# Nanobody designs against 4a-hydroxytetrahydrobiopterin dehydratase

The target is 4a-hydroxytetrahydrobiopterin dehydratase from Sessilibacter corallicola: MSQYSQMNERDIDQELSRLIGWIKIESEGIAKLEKVFSYRDYQQAVQSAQRVADLADEHNHHPLLIIEWGKLTVQWWTHSANGLSETDFNLARATDDLLFVPQ

The starting nanobody, numbered sequentially along its chain, is: QVQLQESGGGLVQAGGSLRLSCAASGQTLSNYIVGWFRQAPGKEREFVALIFGSKGRAYYADSVQGRFTISRDNAETTVYLQMNSLKPEDTAVYYCAAKRFGSNGRLADADYWGQGTQVTVSS

Folding the sequences together gives this model.
Amino acid sequence: MSQYSQMNERDIDQELSRLIGWIKIESEGIAKLEKVFSYRDYQQAVQSAQRVADLADEHNHHPLLIIEWGKLTVQWWTHSANGLSETDFNLARATDDLLFVPQ
Amino acid sequence: QVQLQESGGGLVQAGGSLRLSCAASGQTLSNYIVGWFRQAPGKEREFVALIFGSKGRAYYADSVQGRFTISRDNAETTVYLQMNSLKPEDTAVYYCAAKRFGSNGRLADADYWGQGTQVTVSS
Repeated sequence: MSQYSQMNERDIDQELSRLIGWIKIESEGIAKLEKVFSYRDYQQAVQSAQRVADLADEHNHHPLLIIEWGKLTVQWWTHSANGLSETDFNLARATDDLLFVPQ
Repeated sequence: QVQLQESGGGLVQAGGSLRLSCAASGQTLSNYIVGWFRQAPGKEREFVALIFGSKGRAYYADSVQGRFTISRDNAETTVYLQMNSLKPEDTAVYYCAAKRFGSNGRLADADYWGQGTQVTVSS
């Protein structure tokens, strides 16, 4: 099964339950993973967005990034799957690793 | 499966430098996110630096930014932490950790850890 194939709903629910702070949203009929990261200022949000951009280029799979003062929104989905694939969950986990925030 | 072995710790005066090594056995680290963590007595283990990807991209904790450099050899079997301008606050046991890209969990809870190497910075 391709890591870019659309996942069934049970597998999505299982993978989502293992993430912290990621939610499933629907935008224009397409399921996506979303997490919002908070920072003290705009430059920290920009720096964090750059880390996610580096990750995306490494894997040739690119998210929507929304940068606001003190806030970075990251959305992952697979266009060819019209929804979520295993790759989106792998990248969500890697996003958390790169944007590591101490508890 | 990967086994990690740290080396290079020791006693150094403030302002000095040390280079830590984390050697992988059995396979390369090319598909792993690799990081250094440290733990001082009575404190929680904290993130220091990580390296990932084919281009060797590196990210650092604010407390070490500009003083520490993470890198790896061309064979991608050893990851280094060059520690410059050391301070007494850097005194800790340093651990390397590796997490396969895309696996569950956080790098801080990775399945593969070294035994740790002591770094002591005297004033």

All structures and binding effects here are computed, not measured.

## Design 1

What is the predicted binding outcome of F52→I, S54→K, R106→V and L107→R in the starting nanobody?

Result: A large reduction, so the start remains the running best. There, binder F52 rests on target D54, L55 and L98, while binder S54 and the L107 backbone hydrogen-bond to target E58 and D97, respectively. The variant cannot be placed reliably. Losing the aromatic ring may matter, but no mutation is tested alone.

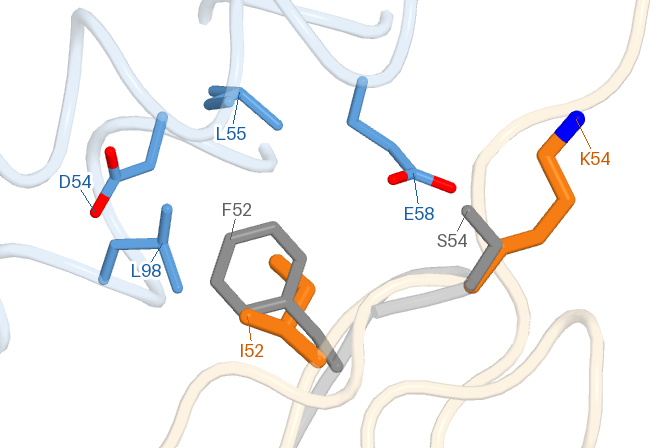
F52→I and S54→K overlaid on the earlier pose near target D54, L55, E58 and L98, with old side chains gray, new ones orange and target residues blue. Throughout, dashed lines are the polar contacts of just the one model drawn; the text follows the consensus of the predictions, so the two can differ.

## Design 2

Can the N31→D, S54→K, F101→L and N104→Y variant out-bind the running best?

Result: Yes, it is predicted to, and all four mutations carry forward. In CDR3, binder Y104 hydrogen-bonds to target E15 and R18 and lies against both and R93, plausibly covering more surface than asparagine. Binder L101 keeps target H59 and A94, trading N90 and L91 for L55. Binder K54 keeps the backbone hydrogen bond to target E58, and D31 makes no lasting contact. The gain belongs to the set.

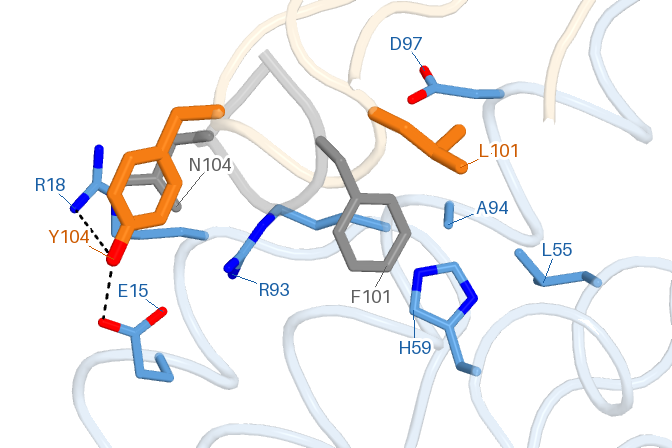
F101→L and N104→Y with target E15, R18, L55, H59, R93, A94 and D97.

## Design 3

Do I33→N, F52→Y, K54→G and K99→L tend to improve or spoil binding?

Result: They spoil predicted binding badly, leaving no trustworthy pose. In the running best, binder K99 forms a salt bridge with target D97, and binder I33 sits against target D97 and L98. Leucine cannot supply that charge and asparagine makes a nonpolar contact polar, so either could contribute.

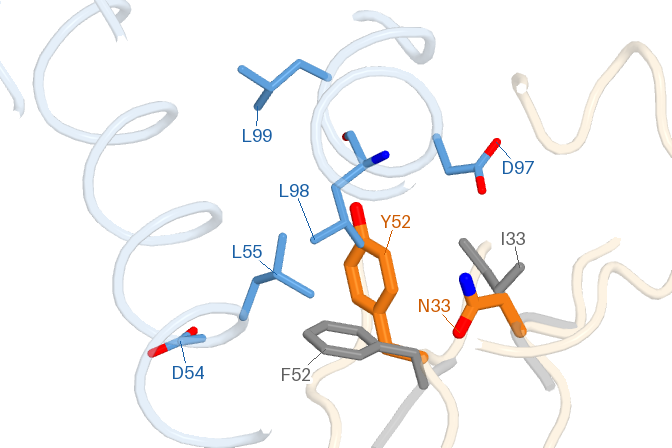
F52→Y and I33→N overlaid on the earlier pose near target D54, L55, D97, L98 and L99.

## Design 4

Does the F52→Y and G53→K variant retain, exceed or fall short of the running best's binding?

Result: It falls short in the prediction. In CDR2, binder Y52 leaves phenylalanine's site on target D54, L55 and L98 for E58, which binder K53 only grazes. Hydrogen bonds from the binder K54 backbone to target E58 and from binder Y59 to target D54 disappear, though binder D62 gains a salt bridge to target R40. The leucine patch may suit a hydroxyl poorly, or the lysine may shift the loop.

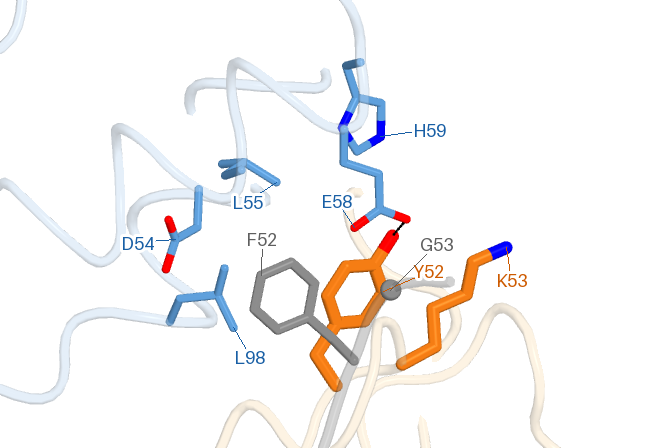
F52→Y and G53→K with target D54, L55, E58, H59 and L98.

## Design 5

Is the I33→M, L50→W, Y59→A and G105→R variant a poorer binder than the running best?

Result: Yes, it is modelled as poorer. Binder A59 loses tyrosine's hydrogen bond to target D54 and most of its contact with R51. Binder M33 gives up target L98, W50 moves onto it from target V101, and R105 only skims target D97. New links from binder K55 to target D54 and from the binder A58 backbone to target R51 apparently do not compensate.

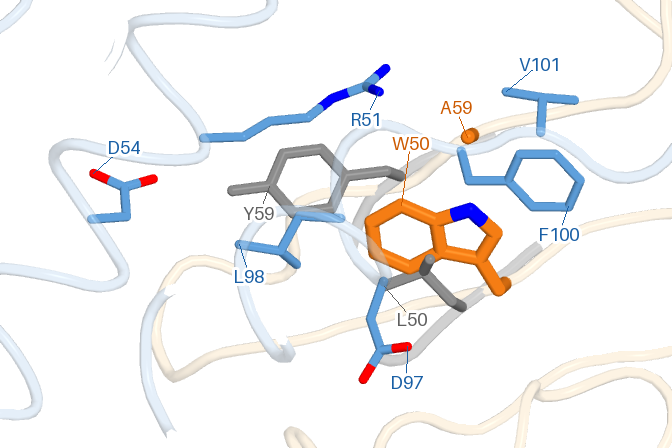
L50→W and Y59→A with target R51, D54, D97, L98, F100 and V101.

## Design 6

What is the predicted binding outcome of K54→S and Y104→R?

Result: No meaningful shift, and the running best stays. Binder S54 regains its side-chain hydrogen bond to target E58, and binder D62 pairs with target R40. Binder R104 replaces tyrosine's hydrogen bonds with a salt bridge to target E15, but brings positive charge close to target R18 and R93. Attraction and repulsion may roughly cancel.

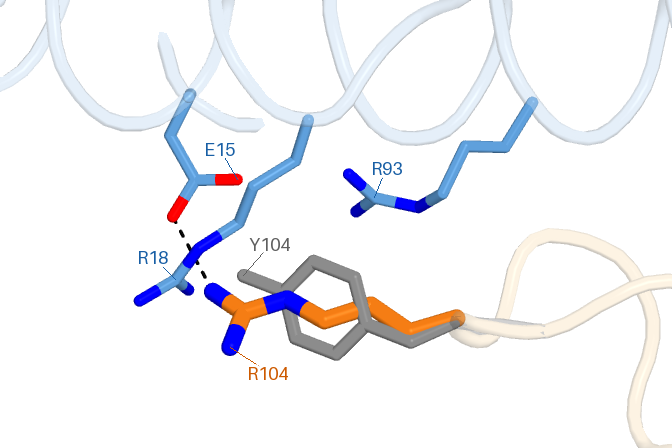
Y104→R with target E15, R18 and R93.

## Design 7

Can the K99→H and L101→H variant out-bind the running best?

Result: No, it is predicted to fall far short, with no dependable pose. Histidine is shorter than lysine and mostly neutral, so it is unlikely to keep binder K99's salt bridge to target D97. At binder position 101, it offers a polar ring where leucine meets target L55, H59 and A94. Either mismatch could be responsible.

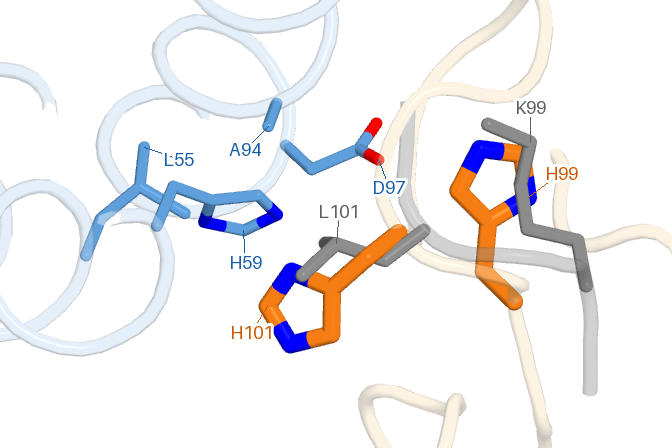
L101→H and K99→H with target L55, H59, A94 and D97.

## Design 8

Do F52→W and G53→L tend to improve or spoil binding?

Result: They improve predicted binding, and both carry forward. Binder W52 keeps target D54, L55 and L98 and extends to E58, while binder L53 has no persistent contact. Binder K54 swaps its backbone hydrogen bond to target E58 for a salt bridge, and binder L101 now meets target D97 and L98. Binder Y59 loses its hydrogen bond to target D54. The broader ring is a plausible source of the gain, though L53 could help by reshaping the loop.

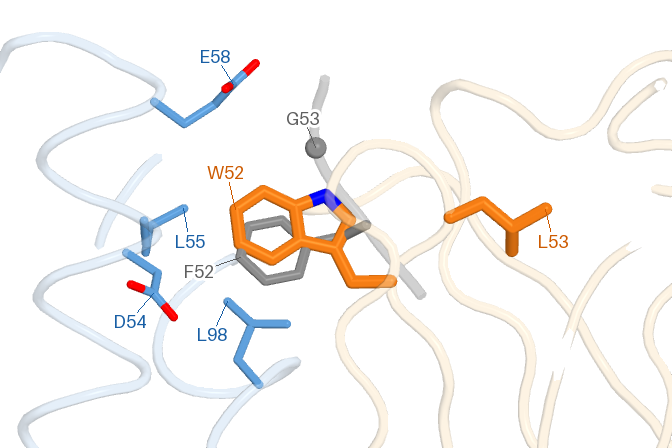
F52→W and G53→L with target D54, L55, E58 and L98.

## Design 9

Does the Y59→H, L101→M, S103→E and Y104→F variant retain, exceed or fall short of the running best's binding?

Result: It falls far short in the model. Binder F104 keeps tyrosine's packing but, lacking the hydroxyl, loses the hydrogen bonds to target E15 and R18. Binder M101 keeps leucine's partners, E103 hardly reaches the target, and binder H59 adds hydrogen bonds to target R51 and the F100 backbone. The missing hydroxyl may matter, but the contacts do not explain so large a drop.

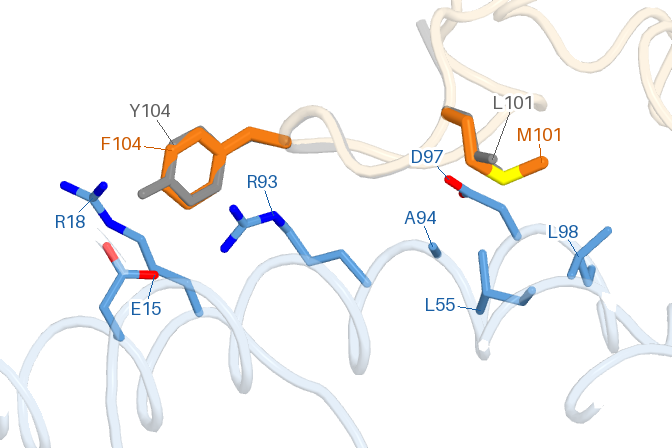
L101→M and Y104→F with target E15, R18, L55, R93, A94, D97 and L98.

## Design 10

Is the R57→N and G102→D variant a poorer binder than the running best?

Result: Yes, it is predicted to be much poorer. Binder N57 reduces arginine's salt bridge with target D54 to a hydrogen bond. Binder D102 keeps glycine's backbone hydrogen bonds to target R93 and D97 and adds contact with N90, but puts negative charge near D97. The lost ion pair and the added acid are both possible causes.

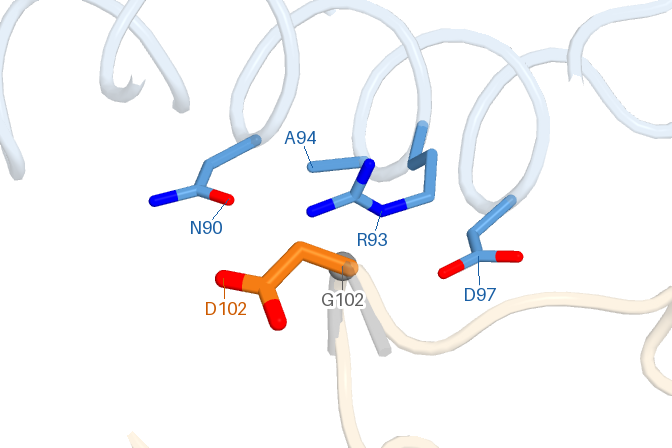
G102→D with target N90, R93, A94 and D97.

## Design 11

What is the predicted binding outcome of K54→N, R57→K, Y59→L and Y104→R?

Result: A steep reduction, with no reliable placement. Asparagine cannot keep binder K54's salt bridge to target E58, and the changes at binder R57 and Y59 may disturb contacts with target D54 and R51. Since Y104→R is part of the tie in design 6, suspicion leans toward these CDR2 mutations, although the background differs.

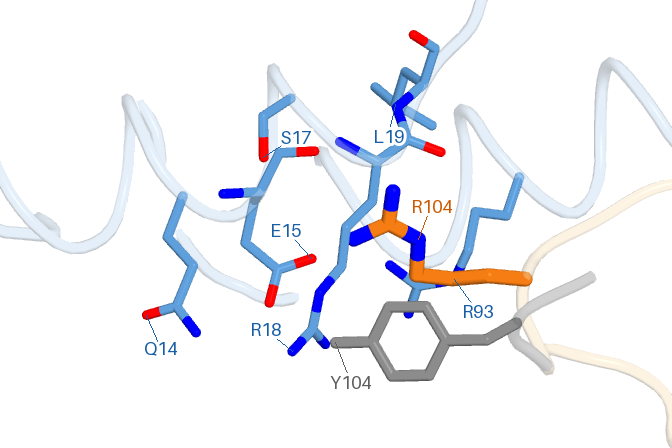
Y104→R overlaid on the earlier pose near target E15, R18 and R93.

## Design 12

Can the G102→Y and S103→G variant out-bind the running best?

Result: No, its predicted binding is far weaker and its pose uncertain. Binder G102 holds its backbone against target R93 and D97, whereas binder S103 only brushes them. A bulky tyrosine may not fit so close to the target helix, and glycine at 103 may loosen the loop.

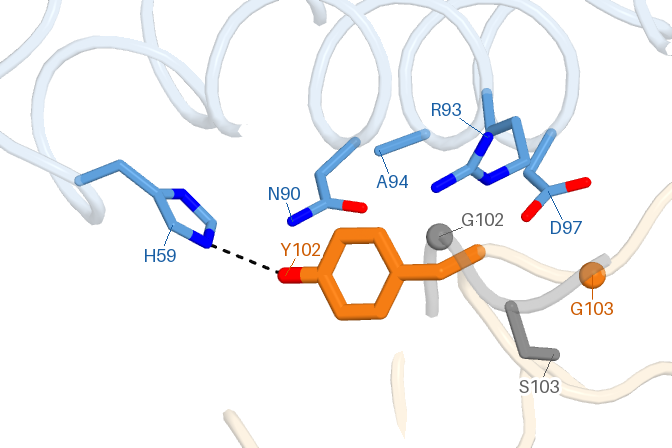
G102→Y and S103→G with target H59, N90, R93, A94 and D97.

## Design 13

Do L101→I and G102→E tend to improve or spoil binding?

Result: They spoil it severely in the prediction, and no convincing pose emerges. Isoleucine branches nearer the backbone than leucine, which may alter the fit against target A94, D97 and L98. Glutamate would add negative charge near target D97. Designs 10 and 12 also replace binder G102, suggesting little room there, though always alongside another mutation.

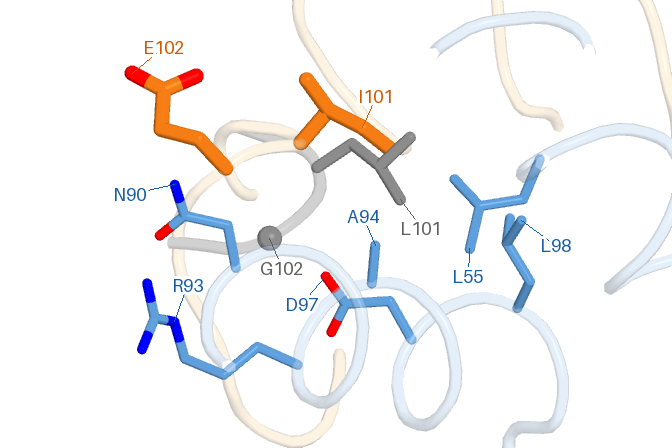
L101→I and G102→E overlaid on the earlier pose near target N90, R93, A94, D97 and L98.

## Design 14

Does the D31→N, R57→S, L101→F and Y104→N variant retain, exceed or fall short of the running best's binding?

Result: It is predicted to fall far short, without a reliable pose. Binder positions 31, 101 and 104 return to their starting residues, undoing most of design 2, including the tyrosine against target E15, R18 and R93. Serine also removes the charge that pairs binder R57 with target D54. These effects cannot be separated.

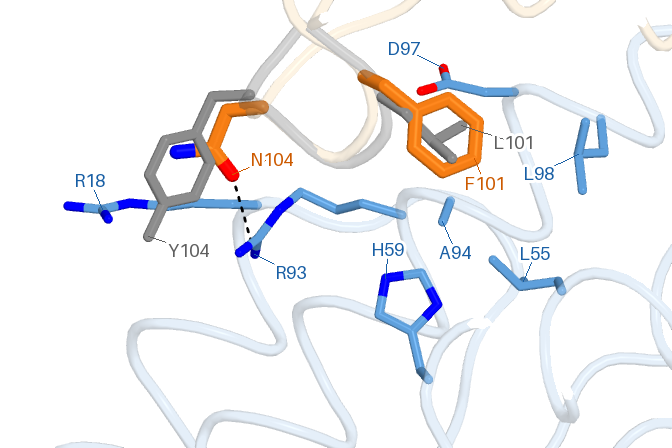
L101→F and Y104→N with target R18, L55, H59, R93, A94, D97 and L98.

## Design 15

Is the K54→H, K99→M, L101→Y and Y104→Q variant a poorer binder than the running best?

Result: Yes, far poorer by computation, and its position on the target is unresolved. The binder gives up the lysines that pair with target E58 and D97, gains a bulky polar ring at 101, and loses the ring at 104. As in designs 3 and 7, replacing binder K99 accompanies a large drop, consistent with an important salt bridge.

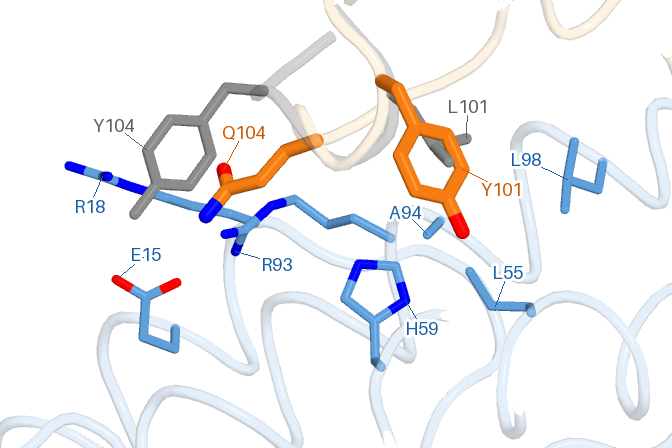
L101→Y and Y104→Q overlaid on the earlier pose near target E15, R18, L55, R93, A94 and L98.

## Design 16

What is the predicted binding outcome of W52→F, L53→G, K55→G and R57→S?

Result: A large reduction. Binder F52 keeps target L55 and L98 but lacks tryptophan's contacts with target D54 and E58. Binder S57 scarcely reaches target D54, and binder K54 loses its salt bridge to target E58. New backbone hydrogen bonds from binder K54 and G55 to that glutamate seem a poor exchange for the lost packing and ion pairs.

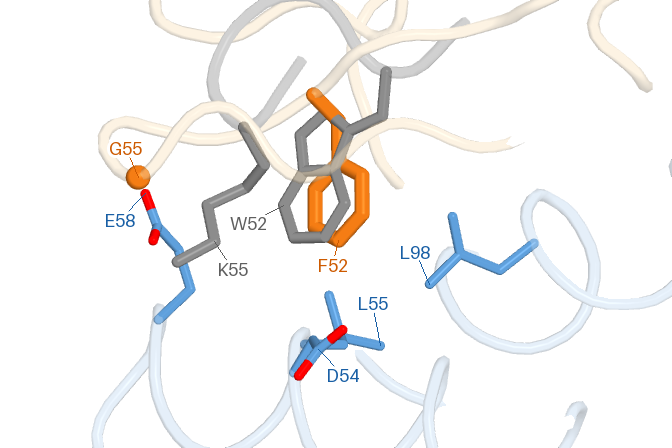
W52→F and K55→G with target D54, L55, E58 and L98.

## Which design is best overall?

Design 8 is predicted to bind far better than the start, with moderate confidence in its interface. It carries N31→D, F52→W, G53→L, S54→K, F101→L and N104→Y.

Its sequence is: QVQLQESGGGLVQAGGSLRLSCAASGQTLSDYIVGWFRQAPGKEREFVALIWLKKGRAYYADSVQGRFTISRDNAETTVYLQMNSLKPEDTAVYYCAAKRLGSYGRLADADYWGQGTQVTVSS

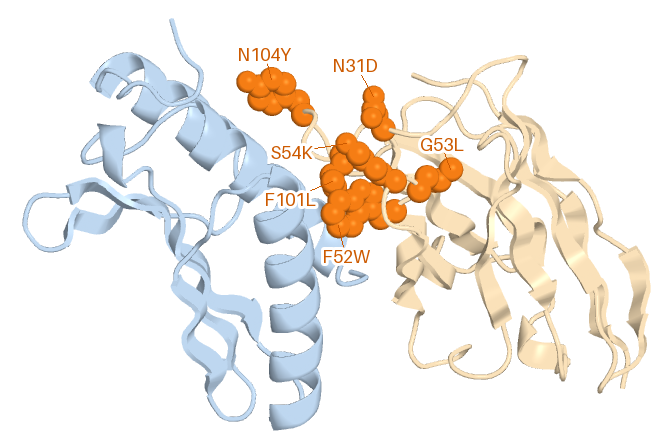
The whole final complex, with the target pale blue, the binder pale orange and side chains that differ from the start as orange spheres.

## What does this target want from a binder?

The predictions favor nonpolar side chains on the target's helices: tryptophan at binder position 52 over target L55 and L98, and leucine at 101 against target A94 and L98. Around these, they favor positive charges, with binder K54, R57 and K99 meeting target E58, D54 and D97, respectively. Serine at 54 also appears workable.

They also favor glycine at binder 102, whose backbone bonds to target R93 and D97, and tyrosine at 104 for packing and hydrogen bonds around target E15 and R18, with arginine a possible alternative. In support, binder I33 meets target D97, Y59 meets target R51, D62 pairs with target R40, and F37, F47 and A108 lie against target F100.

The predictions disfavor replacing binder R57 or K99, adding a side chain at 102, or putting polar rings at 101 or tyrosine at 52. Every design changes several residues, so these preferences remain inferences from combinations.